# Editing an antibody Fv against biphenyl-2,3-diol 1,2-dioxygenase 3

The target was the VOC domain of biphenyl-2,3-diol 1,2-dioxygenase 3 from Rhodococcus globerulus.

Target sequence: RLAHFVLQTNQLPAMTQWYIDVLGAHVVYENPAMCFLTTDEEHHRVALFGPPGGGLPERTPATVGLAHTAFTFPTLGDLIDKYLQLRDKGIEPRVPVQHGVTTSLYYRDPDGNMVELQID

Starting Fv, with heavy (HC) and light (LC) chains each numbered sequentially: VH: QVQLVQSGAEVKKPGASVKVSCKAFGYIYEYDLMHWVRQAPGQGLEWVGWIILQSDYTNYAQKFQGRVTMTRDTSISTAYMELSRLRSDDTAVYYCARSEFDFDSGRLKEYWGQGTMVTVSS VL: DIQMTQSPSSVSASVGDRVTIACRASQSVRNNVNWYQQRPGKAPQLLIYASSKLASGVPSRFSGSGSGTDFTLTINSLQPEDFATYYCQQFVSSDYTFGGGTKLEIK

The two are predicted to dock like this:
Amino acid sequence: RLAHFVLQTNQLPAMTQWYIDVLGAHVVYENPAMCFLTTDEEHHRVALFGPPGGGLPERTPATVGLAHTAFTFPTLGDLIDKYLQLRDKGIEPRVPVQHGVTTSLYYRDPDGNMVELQID
Amino acid sequence: QVQLVQSGAEVKKPGASVKVSCKAFGYIYEYDLMHWVRQAPGQGLEWVGWIILQSDYTNYAQKFQGRVTMTRDTSISTAYMELSRLRSDDTAVYYCARSEFDFDSGRLKEYWGQGTMVTVSS
Amino acid sequence: DIQMTQSPSSVSASVGDRVTIACRASQSVRNNVNWYQQRPGKAPQLLIYASSKLASGVPSRFSGSGSGTDFTLTINSLQPEDFATYYCQQFVSSDYTFGGGTKLEIK
């Protein structure tokens, strides 16, 4: 069972808010350099680490590493509701939604990490 | 289990510098902050700054900008605070402090050093 | 800079009393407020973090509440060991700022 994963960022506040919005997460603990978020009863599922002064190298699209993460929603209705909530906040998926056939939505967080929202 | 042990008391003249050490025992997690807090005799707590123990990132209270430098030596798990151009109103106990989030309990635990008395007098 | 204004500066109370200490931030700090206890001659000890969460080992008679700008620490059924000075602290703007302290004295 996956406990959590950790992301480094030069924009901790924006990343924190994005994951709150996209995952329905809440903050378990934070300080100026880190934020722990969860979507359930676990202590955290996503950890964000950000040096306050920034200075981490920007990611590049063609680097070896994590391609994306994926989070499962209980129903197609829950997924569509999330899409509409995010659209109202100006957060759009990377490819246009095709009505009636979509079981996955792909978003990029503020740092360009790909996050998939899906149903089984 | 983190314990923080600070260097001993110092007596300094105005205009000198002081360097206080804080040795951490136990695990040091990535992006953990070490805070430095001081307390003049009979006064409240005053934040001096923090350093991220696994890197060189620091942030200092505006009052201390230009006079304080915080460093660390990860090979011996020790943080340092150096305060320069000392004056009599820098007389205080200087504490280091570190937070640890215990993932098993879901609760924060914080460790404080024993304090280092710095006396600035002629 | 975010200023933390703490009130009262001192309070006298008896064992068994309920005491409430207030802290006001000069601007919103969301829930990023800690509360500390300091006994004379000792280092401070964390009581409450994230406005309302008990730190490890802290008795349940301590509680914290508030968000935004107004925060309180409540001590239910004071014990002899609770007579100390209490500080609030914020950390939203990466600068940690303490309140001026509240000295809790035995009546």

All structures, and all verdicts on whether an edit strengthened, weakened or preserved binding, came from computation rather than measurement.

## Mutant 1

LC F91Y/S94W probably improved binding, according to the prediction. The starting Fv had no reliable placement on the target, whereas this one docked with LC Trp94, in CDR-L3, against target Glu30, Asn31 and Pro32. LC Tyr91 made no persistent contact. The broad indole may have given the loop an anchor, but the edits were not tested separately. Both were carried into the running best.

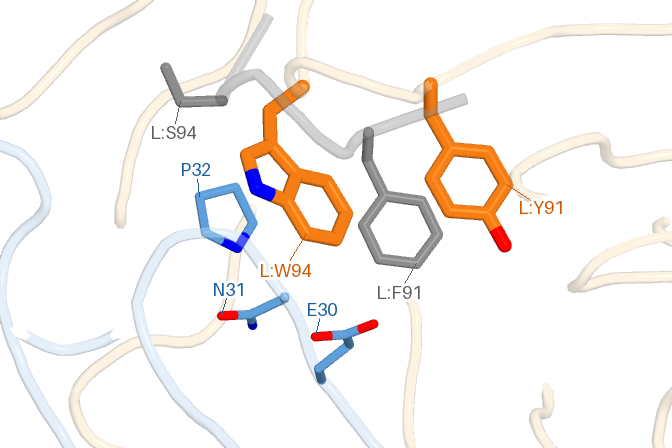
LC F91Y/S94W beside target Glu30, Asn31 and Pro32, with old side chains gray, new ones orange and target residues blue. Dashes in these pictures mark polar contacts in a single prediction; only those that persist from model to model count as bonds in the text.

## Mutant 2

With HC D32M/Y57T/L108M included, the binder was expected to underperform the running best. HC Tyr57 in CDR-H2 had rested on target Pro52 and Gly53, HC Leu108 in CDR-H3 had met target Tyr29, and HC Asp32 in CDR-H1 had grazed target Asn31 and Met34. The mutant could not be placed reliably. Losing the ring at HC 57 was one plausible cause, though any of the edits could have contributed. All were dropped.

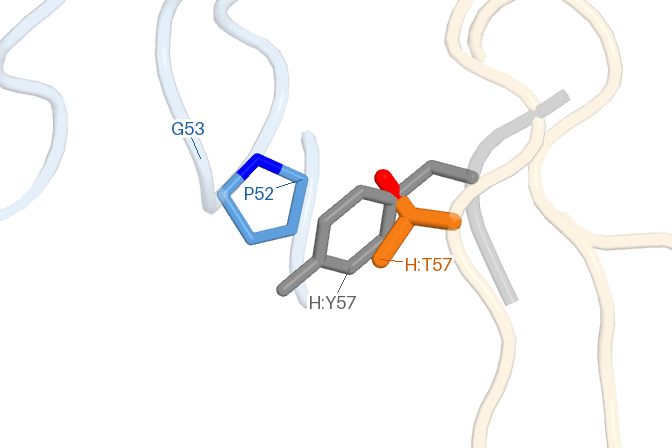
HC Y57T beside target Pro52 and Gly53.

## Mutant 3

The variant combining HC Y31S/S55L with LC W94S was predicted to associate more readily than the running best. HC Tyr31 had made a backbone hydrogen bond to target Asn31 and touched target Ala33, Phe49 and Pro51; serine kept only Phe49. HC Leu55, replacing an unengaged serine, reached the hydrophobic patch of target Phe49, Pro51 and Leu56. LC Ser94 gave up the tryptophan's packing and merely brushed target Pro32 and Pro52.

The Fv also shifted, moving HC Trp50 from target Pro32 to Pro52, and HC Ile52 from target Pro52 to Phe49. Better coverage of this nonpolar surface may have accounted for the gain. All three edits were kept.

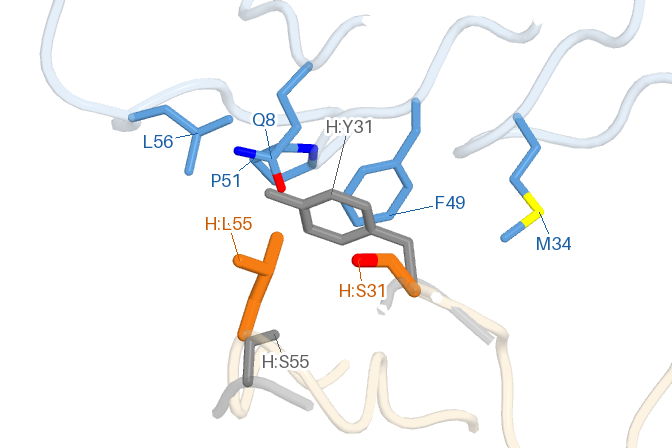
HC Y31S/S55L near target Met34, Phe49, Pro51 and Leu56, with the old binder laid onto the new pose.

## Mutant 4

Swapping in LC N32Y gave a weaker predicted binder. Both side chains at this CDR-L1 position hydrogen-bonded to target Glu30 and lay against it, so the local contacts did not explain the loss. Elsewhere, CDR-H3 gained target His43, while HC Leu55 and Tyr57 lost target Pro51 and Pro52, respectively. The bulkier ring may have tilted the Fv away from those prolines. Asparagine stayed.

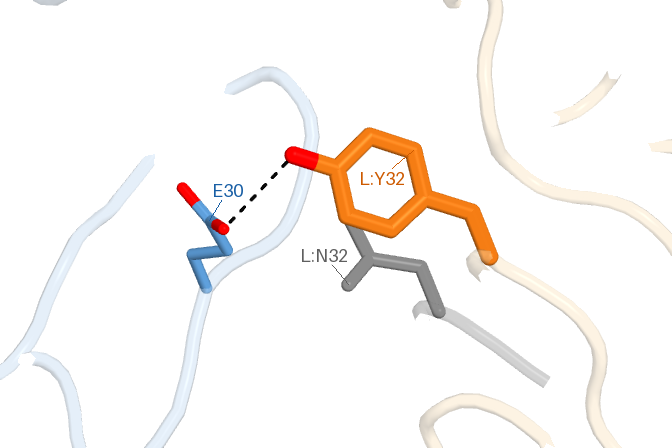
LC N32Y beside target Glu30.

## Mutant 5

HC F103I probably made no difference to modelled binding. HC Phe103, in CDR-H3, had sat against target His4, Phe36 and Arg45, whereas isoleucine only skimmed target His43. New hydrogen bonds from HC Glu30 to target His4 and from HC Asp32 to target Tyr29 may have compensated, although LC Lys53 lost its bond to the backbone of target Val28. The edit was not adopted.

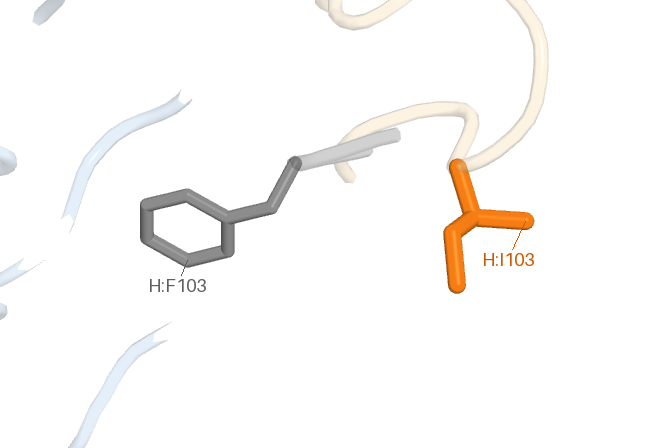
HC F103I with the old binder laid onto the new pose and no target residue near enough to draw.

## Mutant 6

Once LC S94W was included, the binder was predicted to fall far below the running best. LC Ser94 had only lightly touched target Pro32 and Pro52, and with tryptophan no dependable docking emerged. The same residue had packed well in mutant 1, so its fit seemed to depend on the rest of the interface, which had since shifted. Serine was retained.

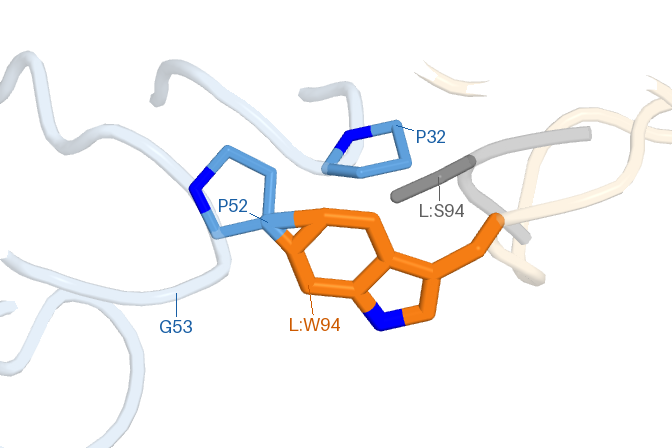
LC S94W near target Pro32, Pro52 and Gly53.

## Mutant 7

The LC N32R/Y91H/S94Y variant was computed to associate far less readily than the running best. LC Asn32 had hydrogen-bonded to target Glu30, LC Tyr91 had by now settled against target Asn31, and LC Ser94 had lain at the edge of target Pro32 and Pro52. The mutant had no convincing binding mode. Arginine might in principle have paired with the glutamate, but added bulk at LC 32 and 94 may have crowded this region. None of the edits was kept.

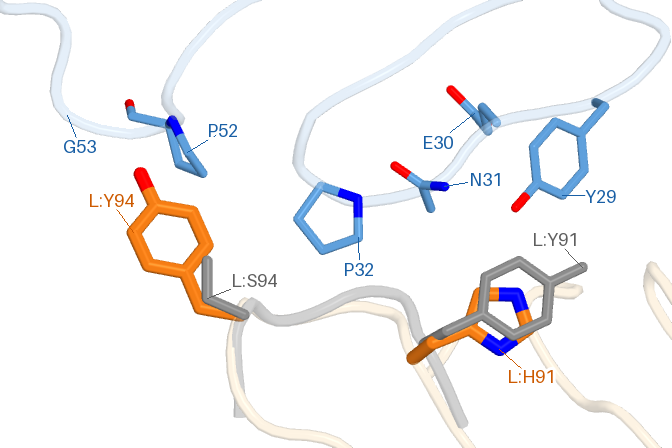
LC Y91H/S94Y near target Tyr29, Glu30, Asn31, Pro32 and Pro52.

## Mutant 8

Introducing HC S31G/L33E/F103L left the Fv a weaker binder in the prediction. HC Gly31 only grazed target Met34 and Phe49, where serine had packed against the latter. HC Glu33 replaced leucine's packing on target Asn31 with a hydrogen bond and lay against target Met34. HC Leu103 kept target His4 and Phe36, added Ala47 and made a backbone hydrogen bond to Arg45. Placing a carboxylate beside methionine may have been costly, as may CDR-H2 contacts lost at target Pro51 and Pro52. The set was discarded.

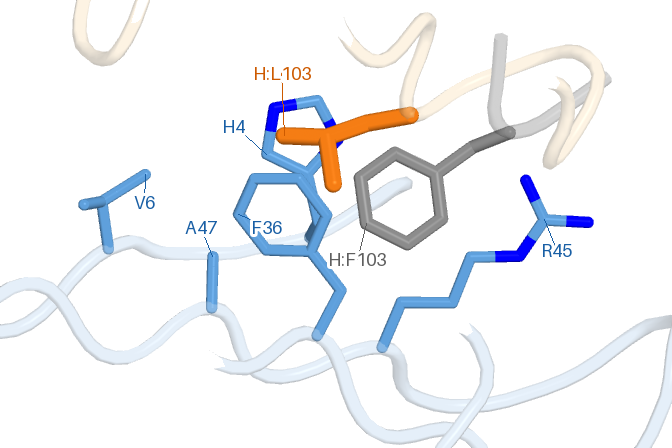
HC F103L among target His4, Val6, Phe36, Arg45 and Ala47.

## Mutant 9

HC E30V together with LC R30T probably left predicted binding unchanged. Neither residue at HC 30 engaged the target steadily. LC Arg30 had formed a salt bridge with target Glu30, and the short, neutral threonine made no lasting contact. The bridge therefore looked dispensable, as ion pairs near solvent often are, unless the valine masked its loss. The running best stood.

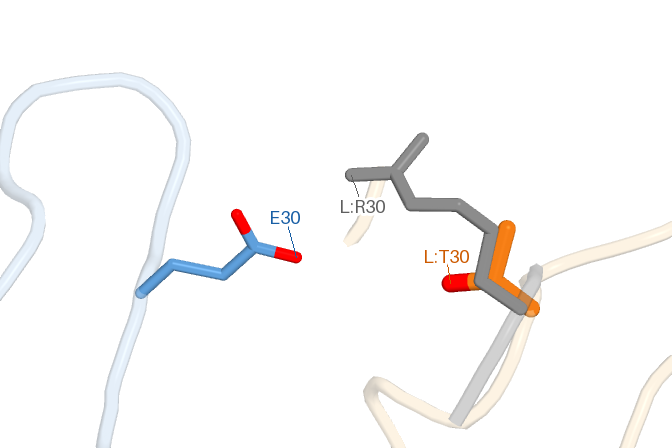
LC R30T beside target Glu30.

## Mutant 10

With HC F101Y/F103S in place, the binder was expected to track the running best closely. HC Tyr101 preserved phenylalanine's contacts with target Val28, Tyr29 and Phe36 and extended to target His43 and His44. HC Ser103 surrendered the packing on target His4, Phe36 and Arg45 but made a backbone hydrogen bond to target His43, as did HC Asp104. Gains and losses apparently cancelled, and neither edit went forward.

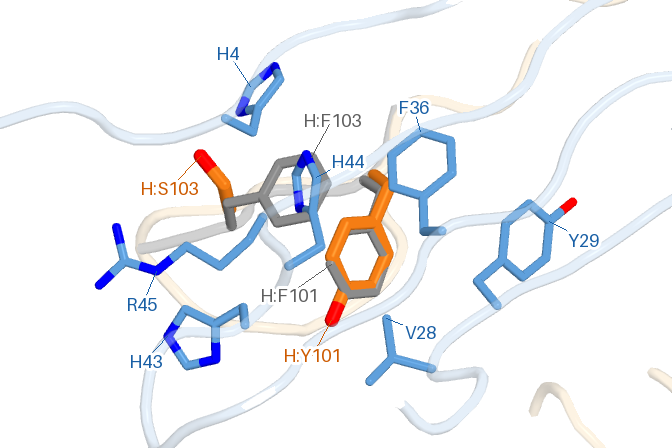
HC F101Y/F103S near target His4, Val28, Tyr29, Phe36 and His43.

## Mutant 11

The HC Y57W variant was predicted to associate slightly more readily than the running best. Tyrosine had lain on target Pro51 and Pro52 and hydrogen-bonded to the backbone of target Gly53. Tryptophan instead spread across target Gln8, Phe49, Gly50, Pro51 and Leu56, and its larger face plausibly suited this mostly nonpolar junction of strands and loop.

The Fv moved as well, bringing HC Ser31 and Leu33 onto target Met34 and HC Trp50 onto target Ala33. Other contacts lapsed, including HC Leu55 with target Pro51, which may have limited the gain. This became the running best.

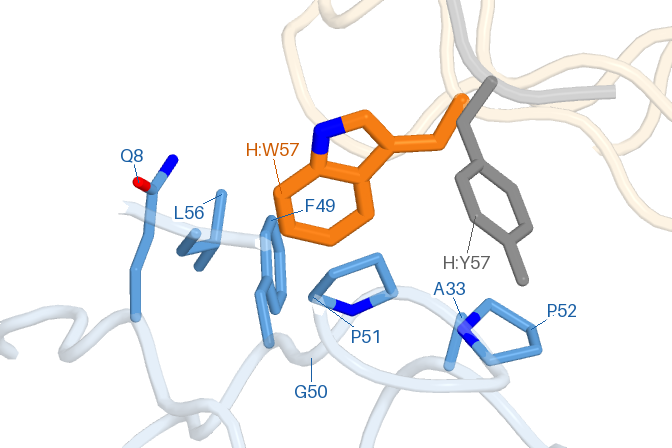
HC Y57W among target Gln8, Phe49, Gly50, Pro51, Pro52 and Leu56.

## Mutant 12

Swapping in HC E30I/F103L and LC Y91F produced a far weaker predicted binder. HC Ile30 touched target Phe49, as glutamate now had. HC Phe103 had covered target His4, Phe36, Leu37, Arg45 and Val46, but leucine reached only target Phe36 and His44. LC Phe91, lacking the hydroxyl, kept target Asn31 and slid from Tyr29 to Glu30 and Pro32. HC Ser31 and Leu33 both left target Met34, suggesting a broad misalignment that could not be pinned on one edit. All were rejected.

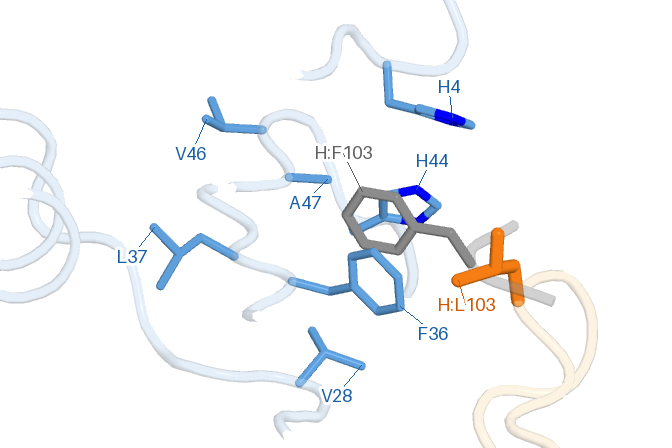
HC F103L near target His4, Phe36, Leu37, His44 and Val46.

## Mutant 13

HC W50V probably impaired binding, and the computed loss was large. HC Trp50 had bridged target Ala33 and Pro52, which lie on separate loops, while valine held neither. The Fv shifted, with HC Ser31 and Ile52 losing target Met34 and HC Trp57 losing target Gln8. This lone edit suggested that the indole both filled the space between the loops and positioned its neighbours. Tryptophan stayed.

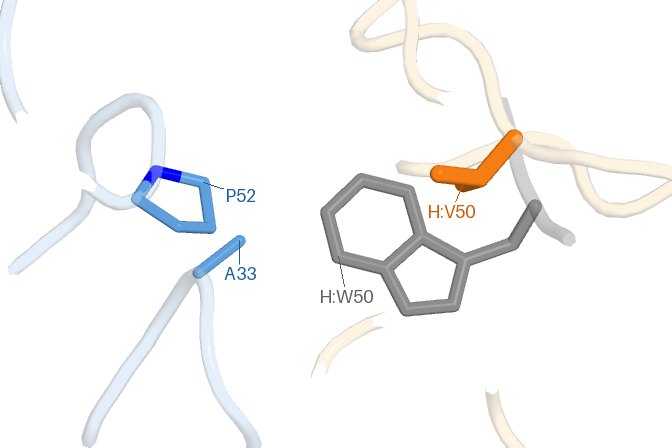
HC W50V beside target Ala33 and Pro52.

## Mutant 14

Carrying HC S31Y, the binder was expected to stay level with the running best. Serine had touched target Met34 and Phe49; tyrosine kept Phe49, reached target Val6 and hydrogen-bonded to target Gln8. However, both it and HC Ile52 lost target Met34. There was apparently room for a ring here but no net benefit, and the edit was left out.

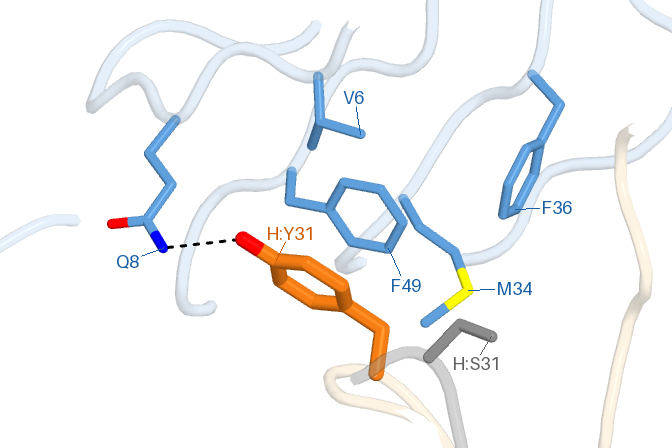
HC S31Y among target Val6, Gln8, Met34, Phe36 and Phe49.

## Mutant 15

The variant with HC S31A/F103I and LC S94W was modelled as associating slightly more readily than the running best. HC Ala31 kept serine's contacts with target Met34 and Phe49, offering them a less polar surface. HC Ile103 held target His4, Phe36 and Arg45 but released Leu37 and Val46. LC Trp94 lay against target Pro32, Ala33 and Pro52, where serine had scarcely reached Pro32.

The contrast with mutant 6 suggested that the shift accompanying HC Trp57, or the companion edits here, had made room for the indole. No edit could be credited alone, and all three were kept.

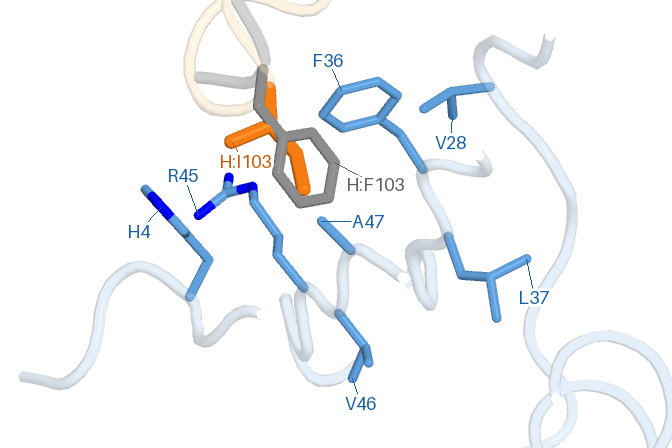
HC F103I near target His4, Phe36, Leu37, Arg45 and Val46.

## Mutant 16

Putting in HC L33F/W50I and LC Y91I made the Fv a far weaker binder in the prediction. HC Phe33 kept target Met34 and added Ala33, but HC Ile50 lost the tryptophan's hold on target Ala33 and Pro52. LC Ile91 retained target Tyr29 while giving up Glu30 and Asn31. The result echoed mutant 13, with a branched aliphatic residue again failing to span the loops, although the other edits may have shared the blame. None was adopted.

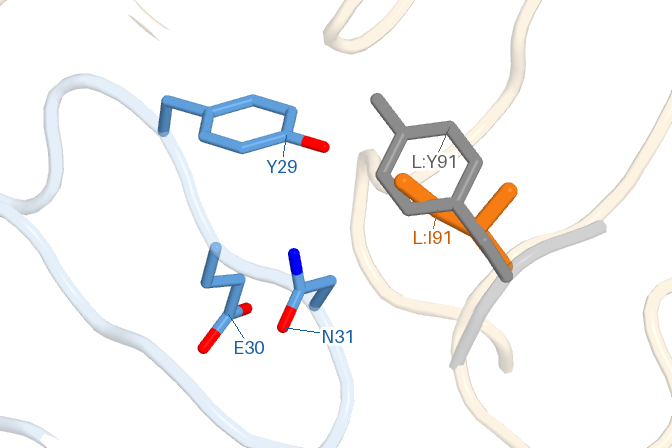
LC Y91I beside target Tyr29, Glu30 and Asn31.

## The final design

Mutant 15 was the overall best, carrying HC Y31A/S55L/Y57W/F103I and LC F91Y/S94W. It was predicted to bind far better than the starting Fv, with moderate confidence in the modelled interface.

Final sequence: VH: QVQLVQSGAEVKKPGASVKVSCKAFGYIYEADLMHWVRQAPGQGLEWVGWIILQLDWTNYAQKFQGRVTMTRDTSISTAYMELSRLRSDDTAVYYCARSEFDIDSGRLKEYWGQGTMVTVSS VL: DIQMTQSPSSVSASVGDRVTIACRASQSVRNNVNWYQQRPGKAPQLLIYASSKLASGVPSRFSGSGSGTDFTLTINSLQPEDFATYYCQQYVSWDYTFGGGTKLEIK

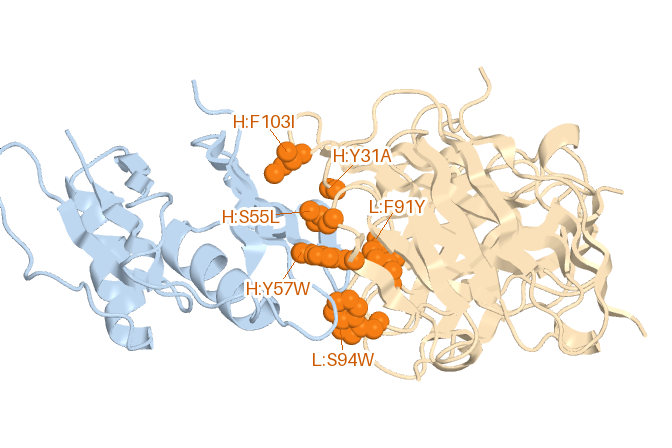
The whole final complex, with the target pale blue, the binder pale orange and side chains that differ from the start as orange spheres.

## What this target wanted

The predictions favored large aromatic side chains over the target's proline-bearing loops. The clearest case was HC Trp50 across target Ala33 and Pro52, with a smaller benefit from HC Trp57 over target Phe49 and Pro51. LC Trp94 suited target Pro32 only in some backgrounds. Nonpolar HC Ala31, Leu33 and Ile52 covered target Met34, though HC 31 also accepted serine or tyrosine.

Along the target strand from Val28 to Asn31, the favored design combined packing by HC Phe101, HC Leu108, LC Tyr49 and LC Tyr91 with hydrogen bonds from LC Asn32 and Lys53. The LC Arg30 salt bridge appeared optional. Near target His4 and Phe36, HC 103 accepted phenylalanine or isoleucine, and serine was tolerated alongside HC Tyr101.

The predictions argued against shrinking HC Trp50 or enlarging LC Asn32. Replacing LC Tyr91 or HC Leu33, or putting leucine at HC 103, also fared poorly, but was only tried alongside other edits. Added contacts were not enough when others slipped, so a bulky residue was best judged in the pose it had to fit.